# Side-chain edits to a minibinder against a NirD/YgiW/YdeI family protein

A loop phenylalanine flanked by two glycines is the most distinctive residue of this site on a NirD/YgiW/YdeI family stress tolerance protein from Thioalkalivibrio sp. All structures and binding changes described here are computed predictions, not experimental observations.

Target: MTKTNALILTSLLALSAAAPLHADDATTKTVGEVYEERAALEGQQVMVQGEVVKVNAGIMQRNFIHVQDGSGDVLHETNNLVITSQDVAAVGDSVHVTGTVVVDHDLGFGYFYPVLVEEASVTVAE

Starting 81-residue minibinder: QSIREIKEELTAEVYTEGAKFMSQEDAKNLIKFFNHIIEEFNLTDEEAEIMLEQLKKYMKQGDAEAMFLYLFQVKKELKNQ

A model of the two together, with the target as the first chain:
């Protein structure tokens, strides 16, 4: 009995095996999504990829790093994510950031961050 | 320069140079924070002047975040004496 059915089943299995593994990116967010979803993300770890646009280094024993990825809305100031880290980064670096979402952070005296990503690991991408 | 003169100079600088890059609310809060540190920790003229001059450097850079973070660092250090 010539069973060409085995080749067809093999082809179907190969196609189904190409299913994406994007479930590993479940905590990956854009800058704009961090702002939009911040209430749901509060206290959770996120990963963000973007470019470093500003750094205040060494203040309060940590670095304040500003990251943008082209998402969000400049007019509403949701395009710029502030993160804190003991890791170093420079303006112009492409980075992968993983840290904890904090919502409505007041430094005191009314200087507010609507959202921060705190205690972040910052990896410079090549 | 006396404490009074230092406070007056910061206020003038914030409403001229600071106004170029910070909101009126941030400007008011920065001045209140600066004055609070001087009064709460009973700073000398020399200590207040050092604080003023560092804020002027950040103000020249147009960096309100750096100005607030600096004042928090100063306050934290004074509390830990």
């Amino acid at each position: 009995m010539t069973k060409t059915n085995a080749l067809i089943l093999t082809s179907l299995l190969a196609l189904s095996a190409a299913a994406p593994l994007h479930a590993d990116d479940a905590t990956t967010k854009t800058v704009g999504e961090v702002y939009e979803e911040r209430a749901a993300l509060e206290g959770q770890q996120v990963m963000v990829q973007g470019e470093v646009v500003k750094v205040n280094a060494g203040i309060m024993q940590r670095n304040f790093i500003h990251v943008q990825d082209g998402s969000g809305d400049v007019l509403h100031e949701t395009n710029n994510l502030v993160i804190t880290s003991q890791d170093v980064a420079a303006v112009g670096d492409s980075v992968h950031v993983t840290g904890t979402v904090v919502v409505d952070h007041d430094l005191g005296f009314g200087y507010f961050y609507p959202v921060l990503v705190e205690e972040a690991s910052v990896t410079v991408a090549e | 320069q006396s404490i009074r003169e230092i406070k007056e100079e910061l206020t003038a600088e914030v409403y001229t140079e600071g106004a170029k890059f910070m909101s009126q609310e941030d400007a008011k809060n920065l001045i209140k924070f600066f004055n609070h540190i001087i009064e709460e920790f009973n700073l000398t003229d020399e200590e207040a002047e050092i604080m003023l001059e560092q804020l002027k450097k950040y103000m020249k850079q147009g960096d309100a975040e750096a100005m607030f973070l600096y004042l928090f660092q100063v306050k934290k250090e004074l509390k830990n004496q």

That phenylalanine, target Phe109, meets binder helix 2. Helix 4 lies against the target's nonpolar Ile59, Met60, Phe64 and Leu107 and reaches a polar patch containing Asn56, His66 and Tyr113. Every edit is in the binder, and each variant is built on and compared with the incumbent, the best design so far.

(1) Phenylalanine 33 to methionine changes a helix 2 residue that packs on target Phe109, and glutamine 73 to serine changes a helix 4 residue that hydrogen-bonds to the target's Met60 backbone. The pair is predicted to be harmless but no real help, so the incumbent stays. Met33 still meets Phe109 and Ser73 rests against Met60, suggesting that neither the ring nor the hydrogen bond is essential.

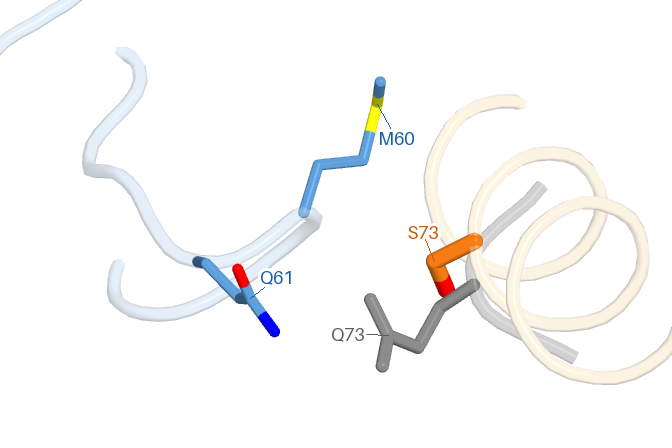
Glutamine 73 to serine near target Met60 and Gln61, with the old side chain gray, the new one orange and target residues blue. The close-ups each come from a single predicted structure, whose polar contacts are dashed; only those that persist from model to model count as bonds in the text.

(2) Phenylalanine 33 to tyrosine, beside target Phe109, accompanies glutamate 65 to arginine in helix 4. The glutamate hydrogen-bonds to target Asn56, His66 and Tyr113. Predicted affinity is far lower, and the binder cannot be placed reliably. Arginine probably cannot replace a carboxylate as a hydrogen-bond acceptor, though Tyr33 may contribute.

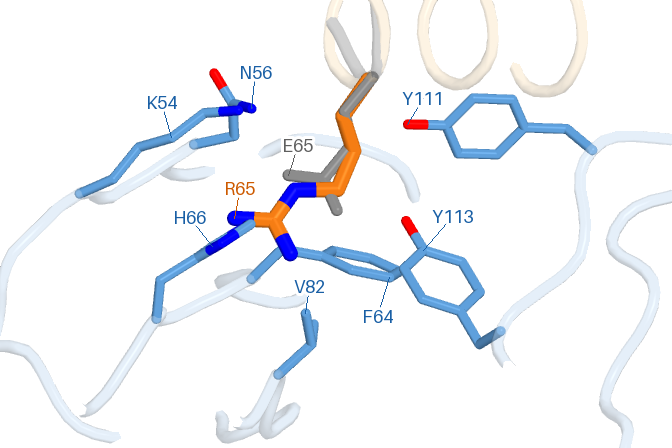
Glutamate 65 to arginine, overlaid on the earlier pose, near target Lys54, Asn56, His66 and Tyr113.

(3) Phenylalanine 33 to leucine and histidine 36 to tyrosine alter two residues that lie against target Phe109. The variant is predicted to strengthen binding and becomes the incumbent. Both new side chains keep that contact, while binder Glu65 leaves target Tyr111. Together they may fit around the phenyl ring better.

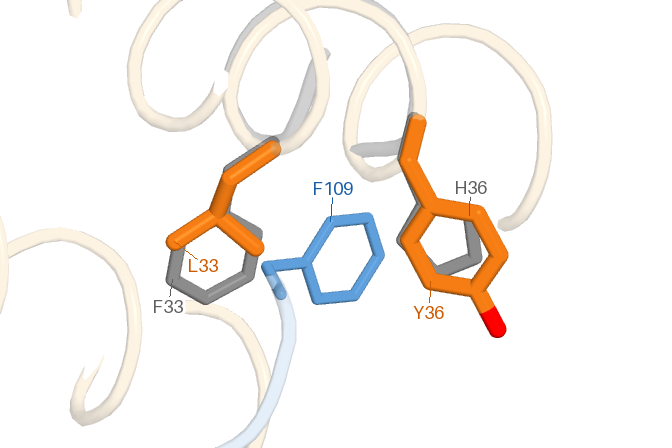
Phenylalanine 33 to leucine and histidine 36 to tyrosine beside target Phe109.

(4) Helix 4 receives phenylalanine 68 to leucine, leucine 69 to asparagine and glutamate 77 to alanine. Phe68 packs on target Tyr111, Leu69 on Ile59, Met60 and Phe64, and Glu77 has no stable contact. The variant scores far below the incumbent, with no dependable pose. Losing a ring and putting an amide against nonpolar residues are both plausible causes.

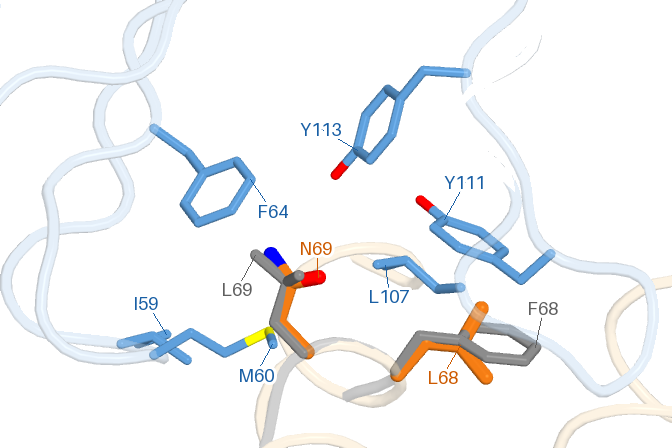
Leucine 69 to asparagine and phenylalanine 68 to leucine, overlaid on the earlier pose, near target Ile59, Met60, Phe64 and Tyr111.

(5) Tyrosine 58 to arginine, in helix 3, joins phenylalanine 68 to tyrosine and phenylalanine 72 to tyrosine. Tyr58 grazes target Ile59, Phe68 meets Tyr111, and Phe72, in helix 4, spans Met60, Leu107, Gly108 and Tyr111. The set is predicted to weaken binding. Arg58 has no lasting contact and Tyr68 keeps Tyr111, but Tyr72 only brushes Leu107, perhaps because its hydroxyl fits poorly there.

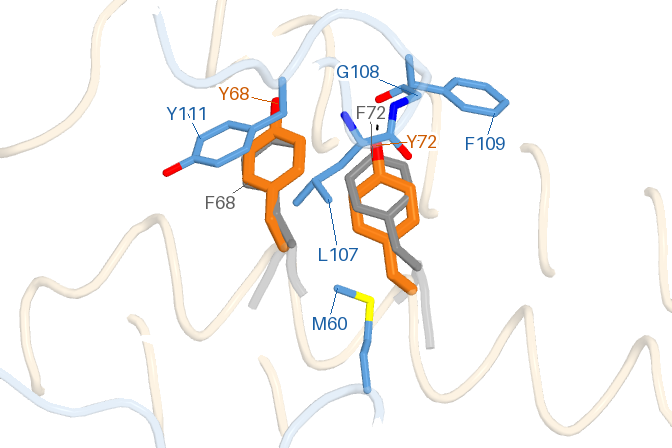
Phenylalanines 68 and 72 to tyrosine near target Met60, Leu107 and Tyr111.

(6) Lysine 32 to leucine, against target Phe109, is paired with phenylalanine 72 to tyrosine, between target Met60 and Tyr111. Predicted affinity is lower. Leu32 retains Phe109, but Tyr72 reaches only Met60 and Leu107, and binder Leu69 loses Met60. The thinner packing points to the hydroxyl, although this edit is not isolated.

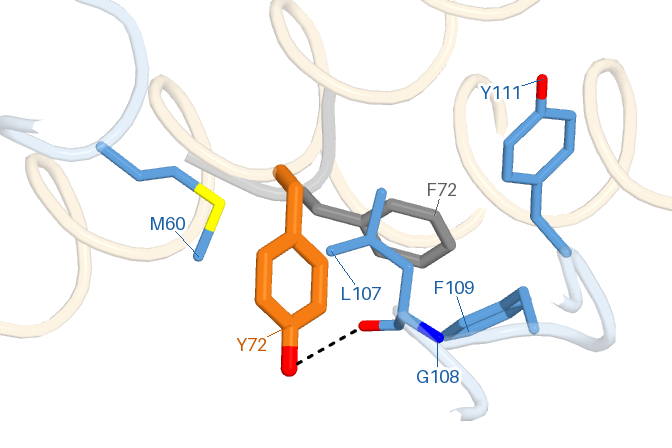
Phenylalanine 72 to tyrosine near target Met60, Leu107, Gly108 and Tyr111.

(7) Glutamate 65 to tyrosine comes with tyrosine 70 to methionine. In this incumbent, Glu65 adds a salt bridge with target Lys54 to its hydrogen bonds, while Tyr70 only skims Ile59. The edits are predicted to be very harmful, and the binder's placement is uncertain. A bulky neutral ring probably cannot reproduce the carboxylate's network.

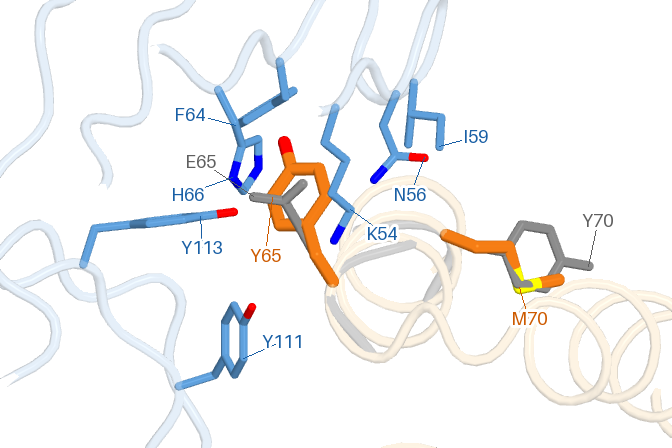
Glutamate 65 to tyrosine and tyrosine 70 to methionine, overlaid on the earlier pose, near target Lys54, Asn56, Ile59 and His66.

(8) Lysine 32 to leucine, on target Phe109, is combined with leucine 69 to asparagine, on target Ile59, Met60 and Phe64. Predicted affinity is much lower, and no reliable pose emerges. Since variant 6 holds a pose with Leu32, the likelier cause is Asn69, whose amide would be poorly satisfied against nonpolar side chains.

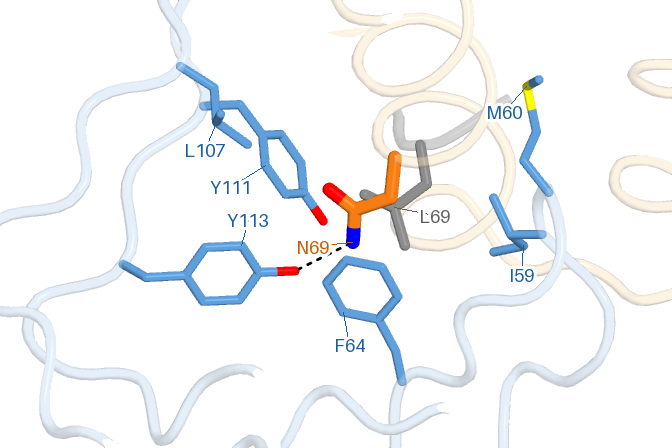
Leucine 69 to asparagine near target Ile59, Met60 and Phe64.

(9) Glutamate 17 to isoleucine, isoleucine 37 to leucine and lysine 79 to glutamate fall in helices 1, 2 and 4, at positions without a stable target contact. This variant scores far above the incumbent and replaces it. The new residues also stay off the target, although binder Phe72 now touches Phe109. Contacts hardly explain so large a gain, which might arise within the binder's own fold.

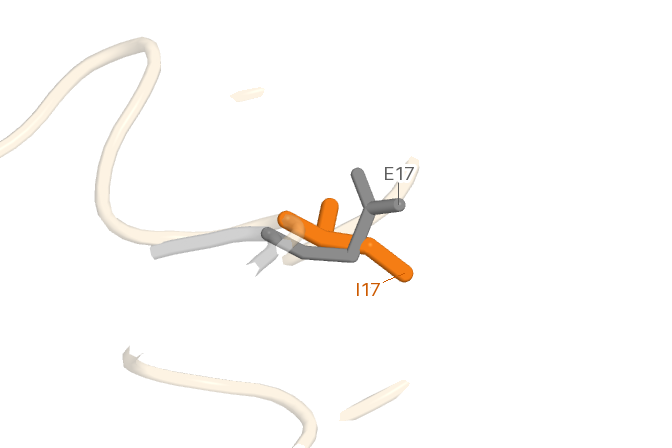
Glutamate 17 to isoleucine, with no target residue close enough to draw.

(10) The edits are lysine 28 to glutamate, leucine 69 to isoleucine and phenylalanine 72 to asparagine. Lys28 is off the interface, Leu69 packs on target Ile59, Met60 and Phe64, and Phe72 covers Met60, Leu107 to Phe109, and Tyr111. Together they are predicted to weaken binding. The pose shifts, placing Ile69 on Asn56, Phe64 and Leu107. Asn72 meets only Gly108, and its hydrogen bond to that backbone apparently cannot repay the lost packing.

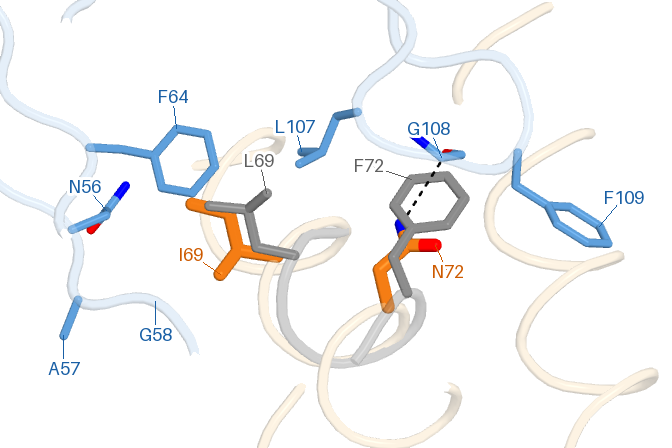
Leucine 69 to isoleucine and phenylalanine 72 to asparagine near target Asn56, Phe64, Leu107 and Gly108.

(11) Asparagine 29 to tyrosine changes a helix 2 residue hydrogen-bonded to the target's Phe109 backbone, and phenylalanine 72 to glutamine changes the ring spanning target Met60 to Tyr111. The variant falls far below the incumbent in predicted affinity. Tyr29 packs on Phe109 and Gly110 without the hydrogen bond. Gln72 keeps Met60 and Leu107 and bonds to the latter's backbone, but covers less surface. Either loss could matter.

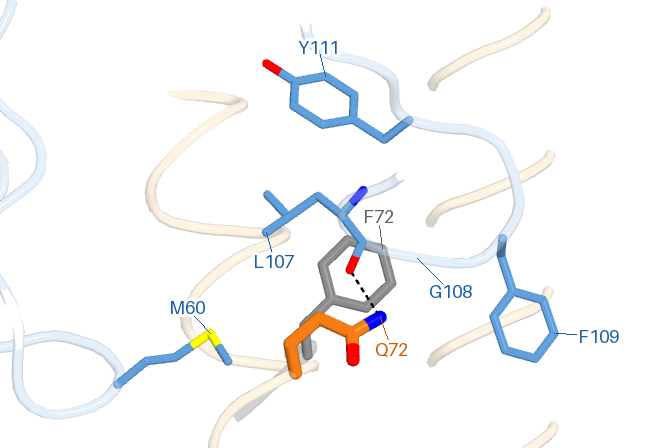
Phenylalanine 72 to glutamine near target Met60, Leu107 and Tyr111.

(12) Alanine 66 to asparagine and tyrosine 70 to leucine alter helix 4 residues that lightly touch target Ile59, with Ala66 also grazing Asn56. They are predicted to weaken binding sharply. Yet Asn66 packs on both and hydrogen-bonds to Asn56, while Leu70 still skims Ile59. The contacts leave the loss unexplained, though crowding at position 66 is possible.

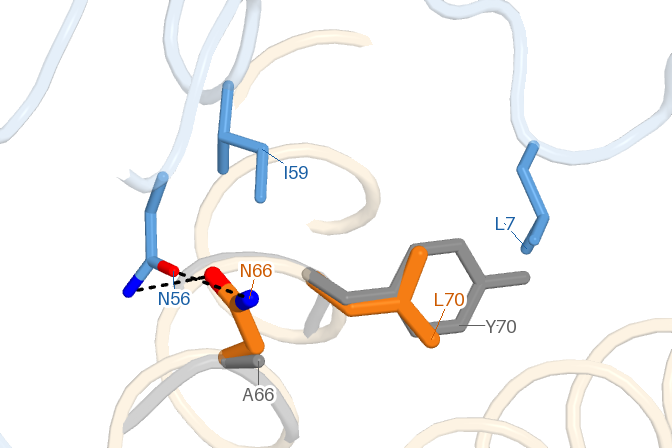
Alanine 66 to asparagine and tyrosine 70 to leucine, with the old binder overlaid on the new pose, near target Asn56 and Ile59.

(13) Phenylalanine 72 to isoleucine and glutamine 73 to serine replace the ring over target Leu107 and the hydrogen bond to the Met60 backbone. Predicted affinity is lower. The binder shifts, with Ile72 on Ile59, Leu107 and Phe109 and Ser73 on Ile59, and its Tyr36 leaves Phe109. Because variant 1 tolerates Ser73, the branched isoleucine is the likelier misfit.

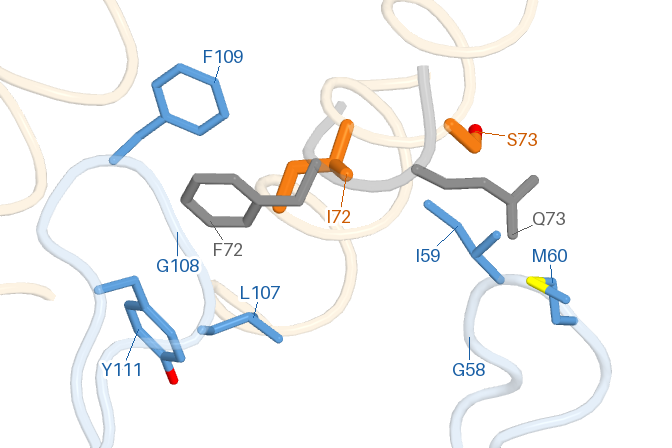
Phenylalanine 72 to isoleucine and glutamine 73 to serine near target Ile59, Met60, Leu107 and Phe109.

(14) Aspartate 26 to lysine, in helix 2, and lysine 76 to glutamate, in helix 4, change residues in faint contact with target Tyr111 and Gln61, respectively. The pair is predicted to be helpful and is carried forward. Lys26 packs on Tyr111, while Glu76 just brushes Met60. Lysine's long chain may suit the aromatic ring, but the two effects cannot be separated.

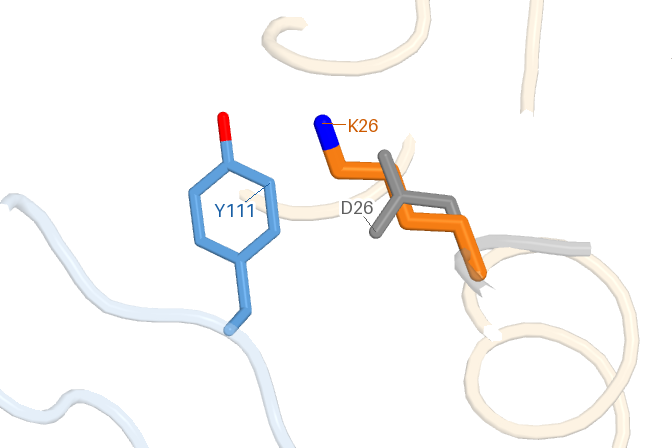
Aspartate 26 to lysine beside target Tyr111.

(15) Glutamate 65 to lysine, phenylalanine 68 to methionine and phenylalanine 72 to tyrosine alter the contacts with the target's polar patch, its Tyr111 and the surface around its Leu107. The variant scores far below the incumbent and has no trustworthy pose. Reversing the charge near target Lys54 is a likely cause, compounded perhaps by the two ring changes.

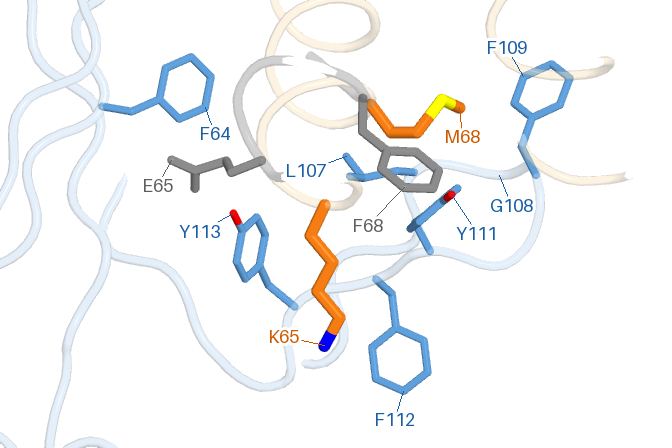
Glutamate 65 to lysine and phenylalanine 68 to methionine near target Phe64, Tyr111 and Tyr113.

(16) Phenylalanine 68 to isoleucine, on target Tyr111, accompanies lysine 75 to serine, which changes a helix 4 residue grazing target Phe109. This combination is predicted to be very harmful. Ile68 still meets Tyr111, but binder Phe72 no longer does, and Ser75 has no stable contact. The ring at 68 may help position its neighbor.

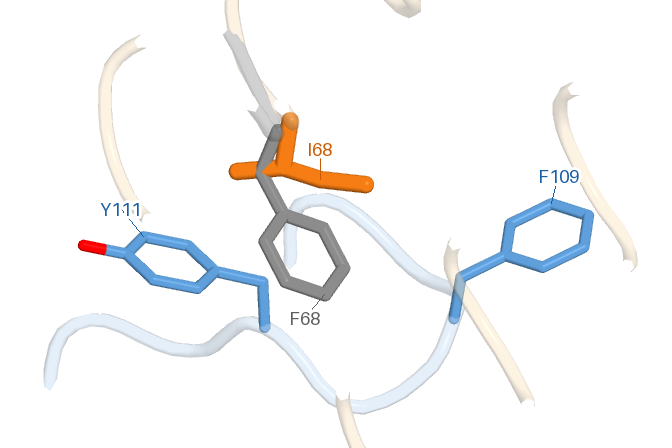
Phenylalanine 68 to isoleucine near target Phe109 and Tyr111.

(17) Leucine 33 to isoleucine, against target Phe109, is paired with phenylalanine 72 to alanine, over target Met60, Leu107, Gly108 and Tyr111. Predicted affinity is far lower. Ala72 reaches only Met60, and although Ile33 keeps Phe109, binder Lys32 and Tyr36 lose it. New contacts elsewhere apparently cannot offset the missing ring and looser helix 2 packing.

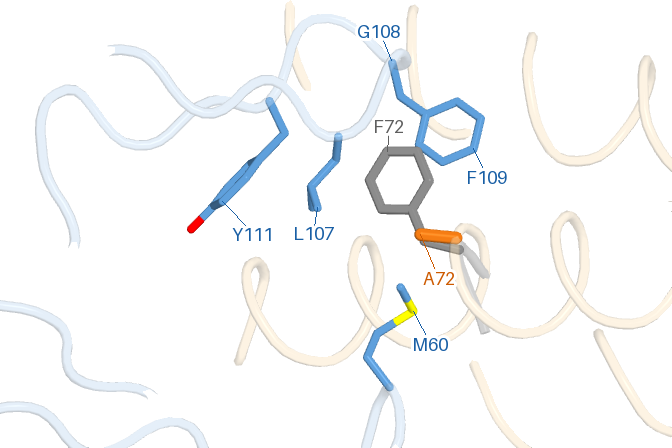
Phenylalanine 72 to alanine near target Met60, Leu107, Gly108 and Tyr111.

The best design overall is variant 14, which also carries the edits of variants 3 and 9. Its predicted affinity is far higher than the starting design's, and its interface is modelled with confidence.

Final sequence: QSIREIKEELTAEVYTIGAKFMSQEKAKNLIKLFNYLIEEFNLTDEEAEIMLEQLKKYMKQGDAEAMFLYLFQVKEELENQ

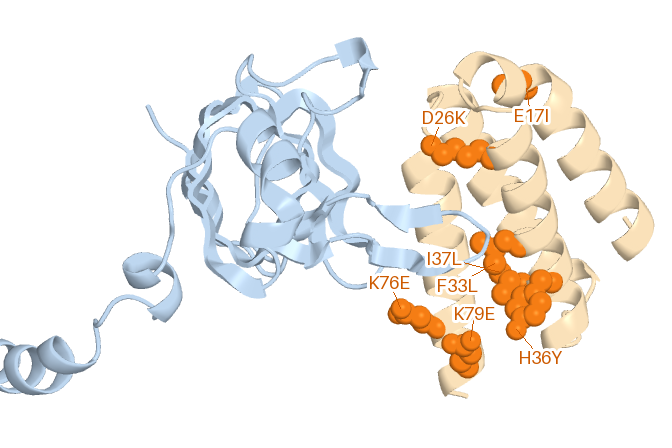
The final complex, with the target pale blue, the binder pale orange and side chains that differ from the start as orange spheres.

The predictions favor a binder that surrounds target Phe109 with Lys32, Leu33, Tyr36 and Asn29, the last also hydrogen-bonding to its backbone. Target Tyr111 is best served by a phenylalanine at 68, with a lysine at 26 alongside. The nonpolar surface calls for leucine at 69, against Ile59 and Phe64, and phenylalanine at 72, across Met60, Leu107, Gly108 and Tyr111. The polar patch favors carboxylates: binder Glu65 bonds to Asn56, His66 and Tyr113, while binder Asp63, never varied, pairs with Lys54. Position 73 appears more forgiving.

Although no edit is tested alone, the predictions argue against basic or aromatic residues at 65, asparagine at 69, and replacing either phenylalanine, even with tyrosine. They also caution against trading nonpolar packing for a new hydrogen bond.